Designing a minibinder against single-stranded DNA-binding protein

The target was single-stranded DNA-binding protein from Candidatus Cloacimonadota, possibly one domain of it.

Target sequence: MSLRTPSINHVCIAGNIVRDAVVNHVGNNNVAVTTITVAHNQRYRGKDEKWQETVAFIDVEVWGALAERAEDFYKKGVPVIVEGNLKSNSWKDKEGKSHSKLLVRADRVHVLSYPEKKEEEKE

Starting binder sequence: GDEKLEKINDNMWSFQYGGVEFFFFLVSKNKLALFVALKGDHEAMQFDLRKDKDEVIEEILESVEEVVKDYGDEEAILAKVKEKAREILDAQ

Here is the predicted structure of the unmutated complex.
């Protein structure tokens, strides 16, 4: 009996959307896609064993019907929980050099509250 | 407007100037993060608030200068960043 490397790739993160999302449509089927950035606060213990805080800015790629909700729901400051998996995007530039970027492919984006629209007050 | 410092929540502020979006995030009492977005790209940086406020502002400006030197009126952008960073730090 041989052991195989498990096929496990799950991410669940919470944070605030940094910028309003912009939706693009790609391919022959005109599929929606957007990338959002989530600001996720972290605590860690440093080398001196004292707790420190930092923020991770995590890019999240969103596709299809989930991405189509972006213009209404994925606004700066909005708190979210993102569920998905890590994805590596790779490409070659015109000079033939390889590039890669690690990001989250979203299966779910749970909007925890909506930013209220600013309303102009009359005098 | 877009050029005013907008408080998004207790720990997040943003403003836009010269086609560049700036996003300040108070990570803790001692750490401020800055996210700078321009033309489909972004950079992020963090600063230790335990330092003197003028020193922190200088470090912010040096870091932003590296990001924005190719994207418009650098001097005006840096002046706005200085003003907004001071506003945030003075309120802490």
């Amino acid at each position: 009996m041989s052991l195989r490397t498990p096929s496990i790739n799950h991410v669940c993160i919470a944070g605030n959307i940094v910028r309003d999302a912009v939706v693009n449509h790609v391919g022959n089927n005109n599929v929606a896609v957007t990338t959002i950035t989530v600001a996720h606060n972290q605590r860690y213990r440093g080398k001196d064993e004292k707790w420190q805080e930092t923020v991770a800015f995590i890019d999240v790629e969103v596709w299809g019907a989930l991405a189509e909700r972006a213009e209404d729901f994925y606004k700066k400051g909005v708190p979210v929980i993102v569920e998905g998996n890590l994805k590596s995007n790779s490409w070659k530039d015109k000079e033939g050099k390889s590039h890669s970027k690690l990001l989250v492919r979203a299966d779910r984006v749970h909007v925890l509250s909506y930013p209220e629209k600013k309303e102009e007050e009359k005098e | 407007g877009d050029e005013k410092l907008e408080k998004i929540n207790d720990n997040m502020w943003s403003f836009q100037y010269g086609g560049v979006e700036f996003f300040f995030f108070l990570v803790s009492k001692n750490k401020l993060a800055l996210f700078v977005a321009l033309k489909g790209d972004h950079e992020a940086m963090q600063f230790d608030l335990r330092k003197d406020k003028d020193e922190v502002i200088e470090e912010i400006l040096e870091s932003v200068e590296e990001v924005v030197k190719d994207y418009g009126d650098e001097e005006a952008i840096l002046a706005k960043v200085k003003e907004k960073a001071r506003e945030i730090l003075d309120a802490q």

All structures and outcomes here were computed, and none reflects a measured affinity.

1. In silico, the binder replacements Ile8 to Asn (strand 1) and Ala33 to Pro (strand 4) together lowered predicted affinity sharply. Ile8 had rested against target Lys76 and Ala33 against target Phe57, but the variant could not be placed reliably. Asn is more polar than Ile and Pro disrupts strand hydrogen bonding, so either could have been responsible. The starting design remained the template, the best design so far and the basis for the next.

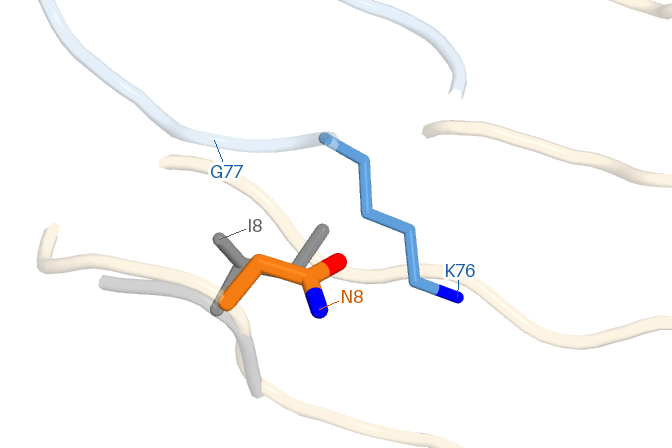
Ile8 to Asn near target Lys76 and Gly77, with the variant laid onto the earlier pose, the old side chain gray, the new one orange and target residues blue. The close-ups each come from a single predicted structure, whose polar contacts are dashed; the discussion ignores those that don't recur across predictions.

2. Predicted binding strength for the Ala44 to Ser variant, on strand 5, was far higher than for the template. Both side chains lay against target Phe57. Ser adds a hydroxyl with little bulk, but no new hydrogen bond to the target appeared, so the contacts did not explain the gain. This design became the template.

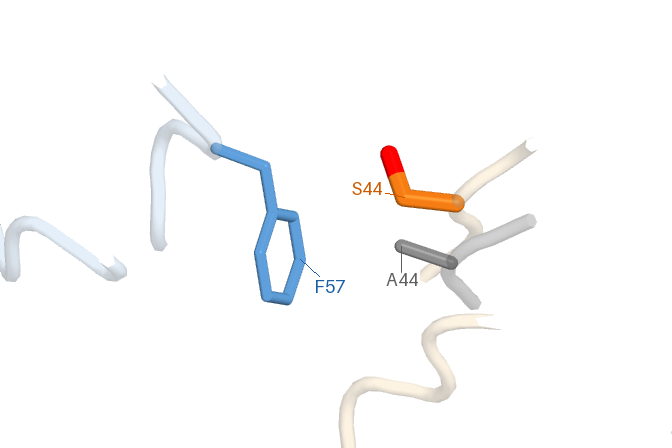
Ala44 to Ser beside target Phe57.

3. With Lys84 to Tyr in helix 2, binding was expected to stay about level with the template. Neither residue made steady contact with the target, which probably explains why trading a charge for an aromatic ring mattered so little. Lys84 was kept.

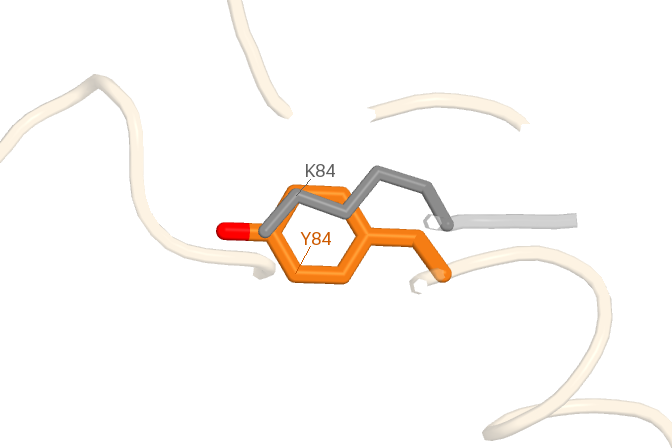
Lys84 to Tyr, with no target residue close enough to draw.

4. In the model, Val27 to Ile on strand 3 reduced affinity greatly. Ile met the same target residues as Val, namely Glu53, Thr54 and Val55, but binder Ser28 and Lys31 lost their packing against Glu53. The extra methylene may have shifted these neighbours in this particular template. The replacement was not adopted.

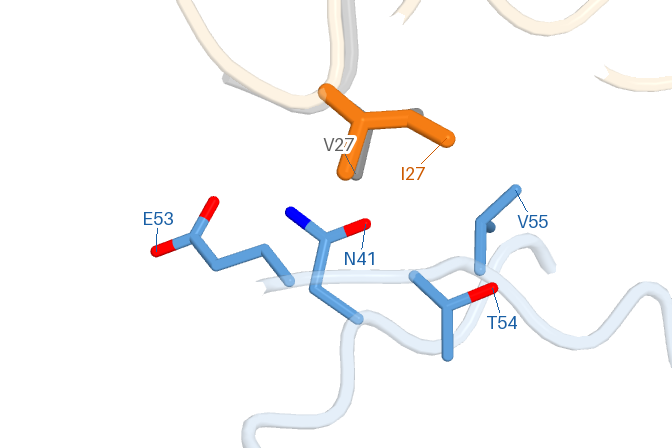
Val27 to Ile among target Asn41, Glu53, Thr54 and Val55.

5. For Phe35 to Met on strand 4, computed binding strength seemed level with the template. Phe had touched target Val18, Thr37 and Phe57, and the flexible, nonpolar Met reached Val18 and Phe57 but not Thr37. Apparently neither the ring nor the Thr37 contact was essential. The template was unchanged.

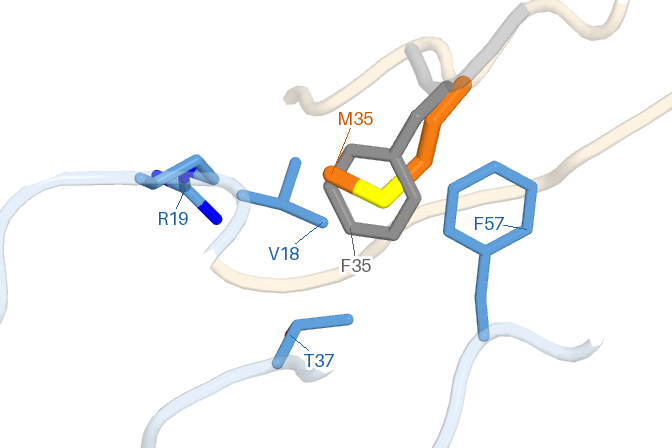
Phe35 to Met near target Val18, Arg19, Thr37 and Phe57.

6. Once Ser44 to Arg was made on strand 5, binding was expected to fall steeply. Ser had sat against target Phe57, whereas Arg left the complex without a dependable arrangement. Since both Ala and Ser had fitted, a long, charged side chain probably lacked room there. Ser44 stayed.

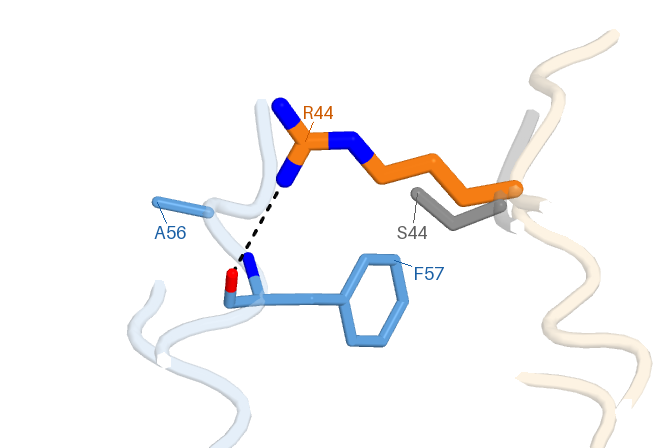
Ser44 to Arg beside target Ala56 and Phe57.

7. In silico, Phe23 to Ser on strand 3 raised predicted affinity. Phe had covered target Val18 and Arg19, while Ser only grazed Val18. However, binder Met12 and Phe25 now reached Val18, and Phe25 exchanged target Val55 for Phe57. Removing a bulky ring may have let its neighbours settle more closely onto the hydrophobic surface. This design became the template.

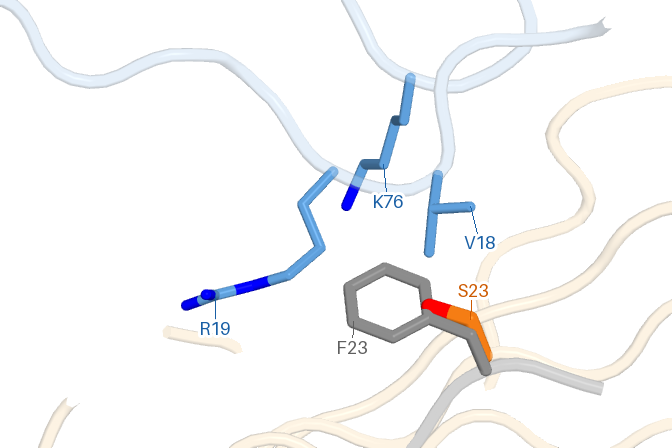
Phe23 to Ser near target Val18, Arg19 and Lys76.

8. Modelled binding strength for the Glu59 to Asp variant, in binder helix 1, was about that of the template. The replacement shortened the side chain and preserved its charge, and neither form engaged the target steadily. Glu59 was retained.

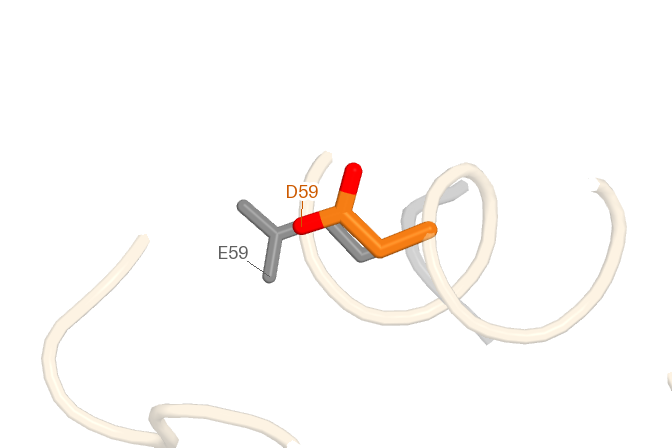
Binder Glu59 to Asp, with no target residue near enough to show.

9. With Ala33 to Tyr on strand 4, binding was expected to drop far below that of the template. The methyl group of Ala had nestled against target Phe57, and with Tyr no trustworthy binding arrangement emerged. An aromatic partner can suit Phe, but only given space, which this position seemed to lack. Ala33 stayed.

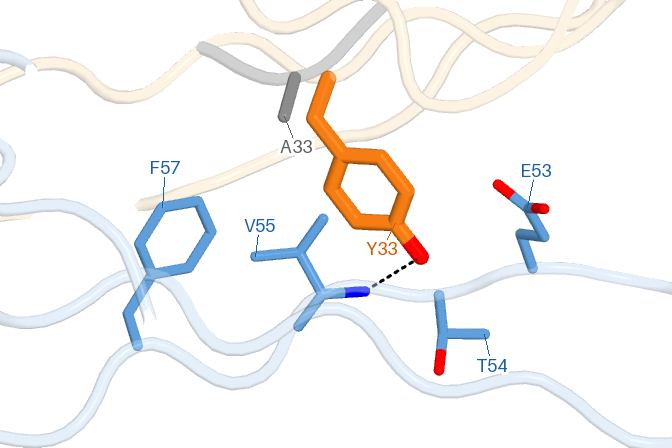
Ala33 to Tyr near target Glu53, Thr54, Val55 and Phe57.

10. In the calculations, Ser28 to Arg on strand 3 left affinity essentially unaltered. Ser had touched target Glu53. Arg added a salt bridge to it, but also lay against the positively charged target Arg43. Meanwhile binder Val27 traded target Thr54 and Val55 for Asn41, and binder Ala33 gained target Val55. Repulsion and rearrangement may have offset the new attraction. Ser28 was kept.

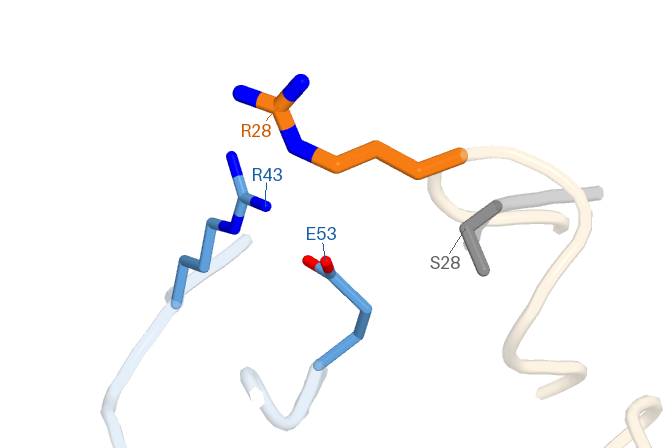
Ser28 to Arg near target Arg43 and Glu53.

11. For the variant combining His42 to Ile and Gln46 to Asn, both on strand 5, predicted binding strength was much lower than for the template. His42 had hydrogen-bonded to target Asp59, and Gln46 to target Thr54 and the backbone of Val55. The variant could not be positioned with any certainty. Ile has no side-chain donor and Asn has a shorter reach than Gln, but their effects could not be separated. Neither was carried forward.

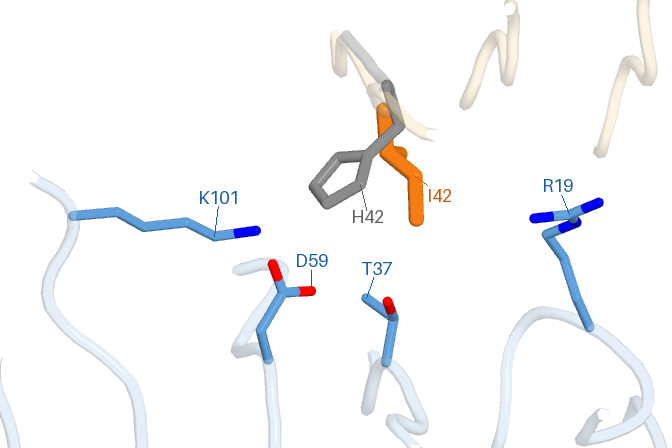
His42 to Ile near target Arg19, Thr37, Asp59 and Lys101, with the variant laid onto the earlier pose.

12. After Phe25 to Leu on strand 3, binding was expected to remain roughly level. Phe had spanned target Val18, Ala39 and Phe57, while the smaller Leu retained only Phe57. A hydrophobic contact with that ring was apparently enough. Phe25 remained in the template.

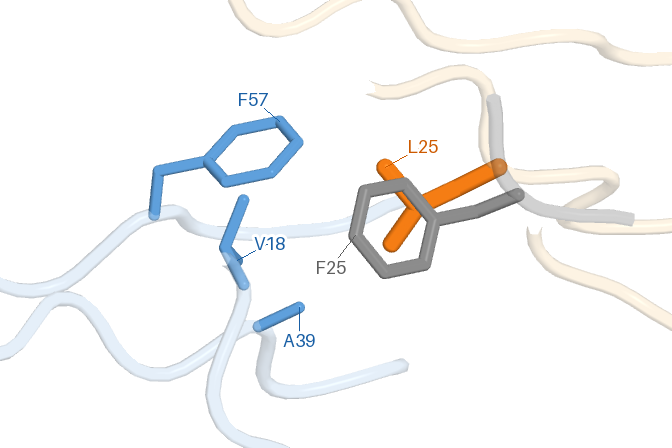
Phe25 to Leu near target Val18, Ala39 and Phe57.

13. In silico, Val27 to Ile (strand 3) together with Phe35 to Asn (strand 4) increased predicted affinity. Ile27 added target Glu53 to the Thr54 and Val55 contacts of Val. Asn35 gave up target Thr37, kept Val18 and Phe57, and hydrogen-bonded to Arg19, which lost its salt bridge with binder Glu21. A small amide plausibly suits this border between nonpolar and charged surface. Still, Asn35 was not tried alone, and Ile27 had fared badly in design 4, before Ser23 was present, so neither could take the credit. Both entered the template.

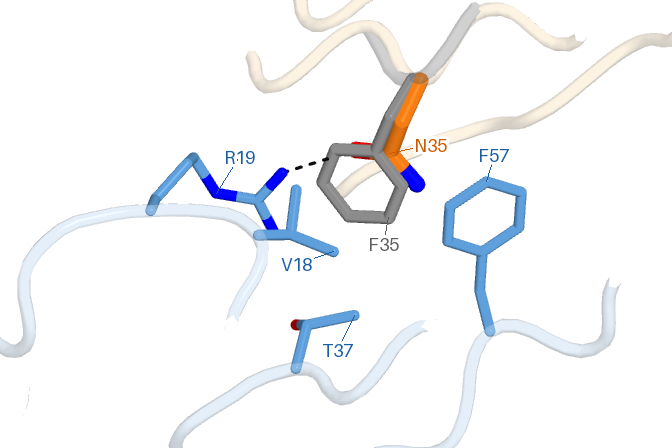
Phe35 to Asn near target Val18, Arg19, Thr37 and Phe57.

14. Computed binding strength for the Ser28 to Ile variant, on strand 3, was lower than for the template. Ser had contacted target Glu53, and Ile contacted both Glu53 and Arg43. Unlike Ser or Arg, Ile offers no polar group to these charged residues, which may explain why more contact did not help. Ser28 stayed.

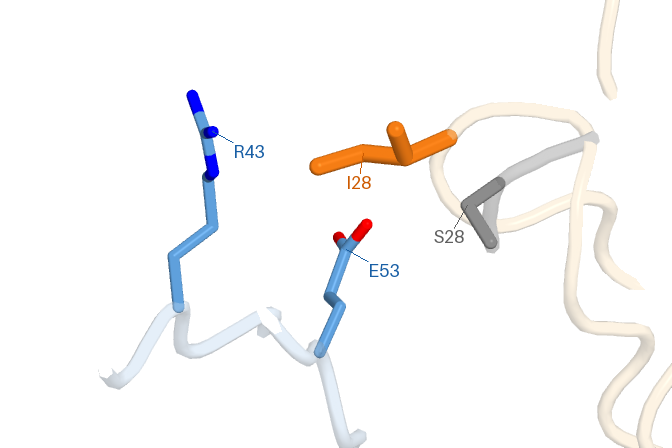
Ser28 to Ile near target Arg43 and Glu53.

15. Once Glu21 to Arg was introduced on strand 3, binding was expected to decrease greatly. Glu had lain against target Arg19 and formed a salt bridge with target Lys76. Arg instead put a positive charge beside Lys76, and binder Ser14 lost its hydrogen bond to that lysine. Reversing the charge probably turned attraction into repulsion. Glu21 was retained.

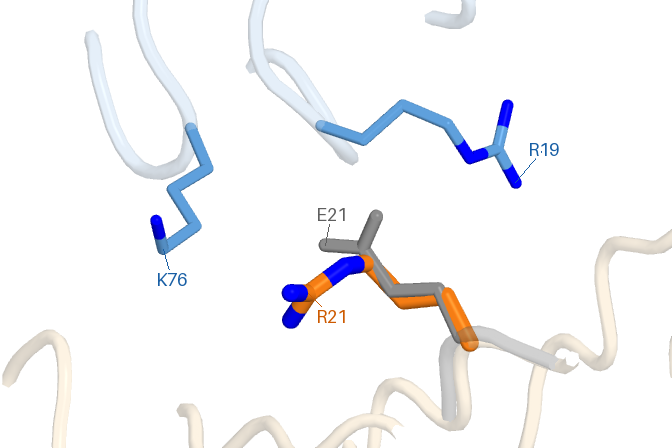
Glu21 to Arg near target Arg19 and Lys76.

16. In the model, Asn35 to Ile on strand 4 cut affinity severely. Asn had touched target Val18 and Phe57 and hydrogen-bonded to Arg19, while the Ile variant found no reliable placement. The missing hydrogen bond may have contributed, but nonpolar Phe and Met had been accommodated earlier, so the beta-branched shape of Ile was also suspect. Asn35 stayed.

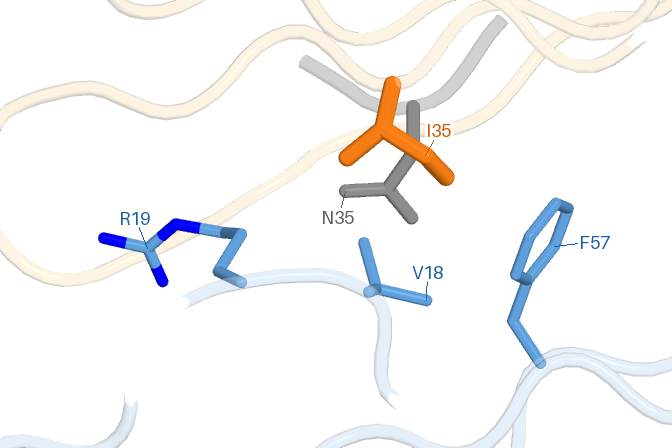
Asn35 to Ile near target Val18, Arg19 and Phe57.

17. For Phe25 to Glu on strand 3, predicted binding strength fell below that of the template. Glu hydrogen-bonded to target Asn41 but gave up the contacts of Phe with Val18, Ala39 and Phe57. Binder Met12 also moved from target Val18, Lys76 and Gly77 to Asn16. Given that Leu had been tolerated, the position seemed to prefer a hydrophobic side chain to a charged one. Phe25 was kept.

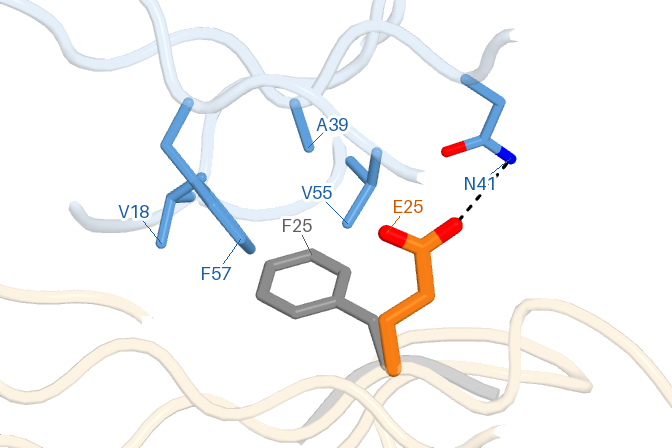
Phe25 to Glu among target Val18, Ala39, Asn41, Val55 and Phe57.

The best design overall was design 13, carrying Phe23 to Ser, Val27 to Ile, Phe35 to Asn and Ala44 to Ser. It was predicted to bind far better than the starting design, with a confidently modelled interface.

Final binder sequence: GDEKLEKINDNMWSFQYGGVEFSFFLISKNKLALNVALKGDHESMQFDLRKDKDEVIEEILESVEEVVKDYGDEEAILAKVKEKAREILDAQ

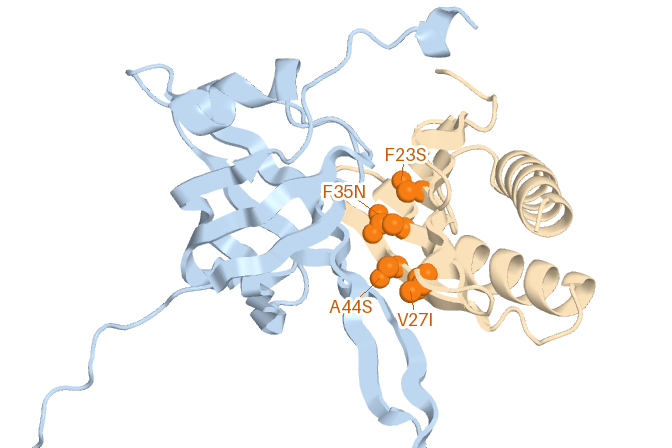
The whole final complex, with the target pale blue, the binder pale orange and the side chains that differ from the start as orange spheres.

The predictions favored a binder whose strands fitted closely around target Phe57 and Val18. Against Phe57 they favored small side chains at binder positions 33 (Ala) and 44 (Ser), and a hydrophobic one at 25 (Phe or Leu). Near Val18, Ser did better than Phe at binder position 23. Asn at 35, bonded to target Arg19, and Ile at 27, against target Glu53 to Val55, were favored as a pair.

Around this centre, the predictions favored an acidic binder residue at 21 facing target Lys76, and a polar one at 28 beside target Glu53. Binder Glu6, Ile8, Met12 and Ser14 also gathered at Lys76, while binder His42 hydrogen-bonded to target Asp59 and binder Gln46 to target Thr54 and Val55, although none of these was tested alone.

The binder choices to avoid, on these predictions, were bulk at 33 or 44, positive charge at 21, Glu at 25, and Ile at 28 or 35. Ile27 without its accompanying replacements called for caution, and the helix replacements away from the target offered no predicted gain.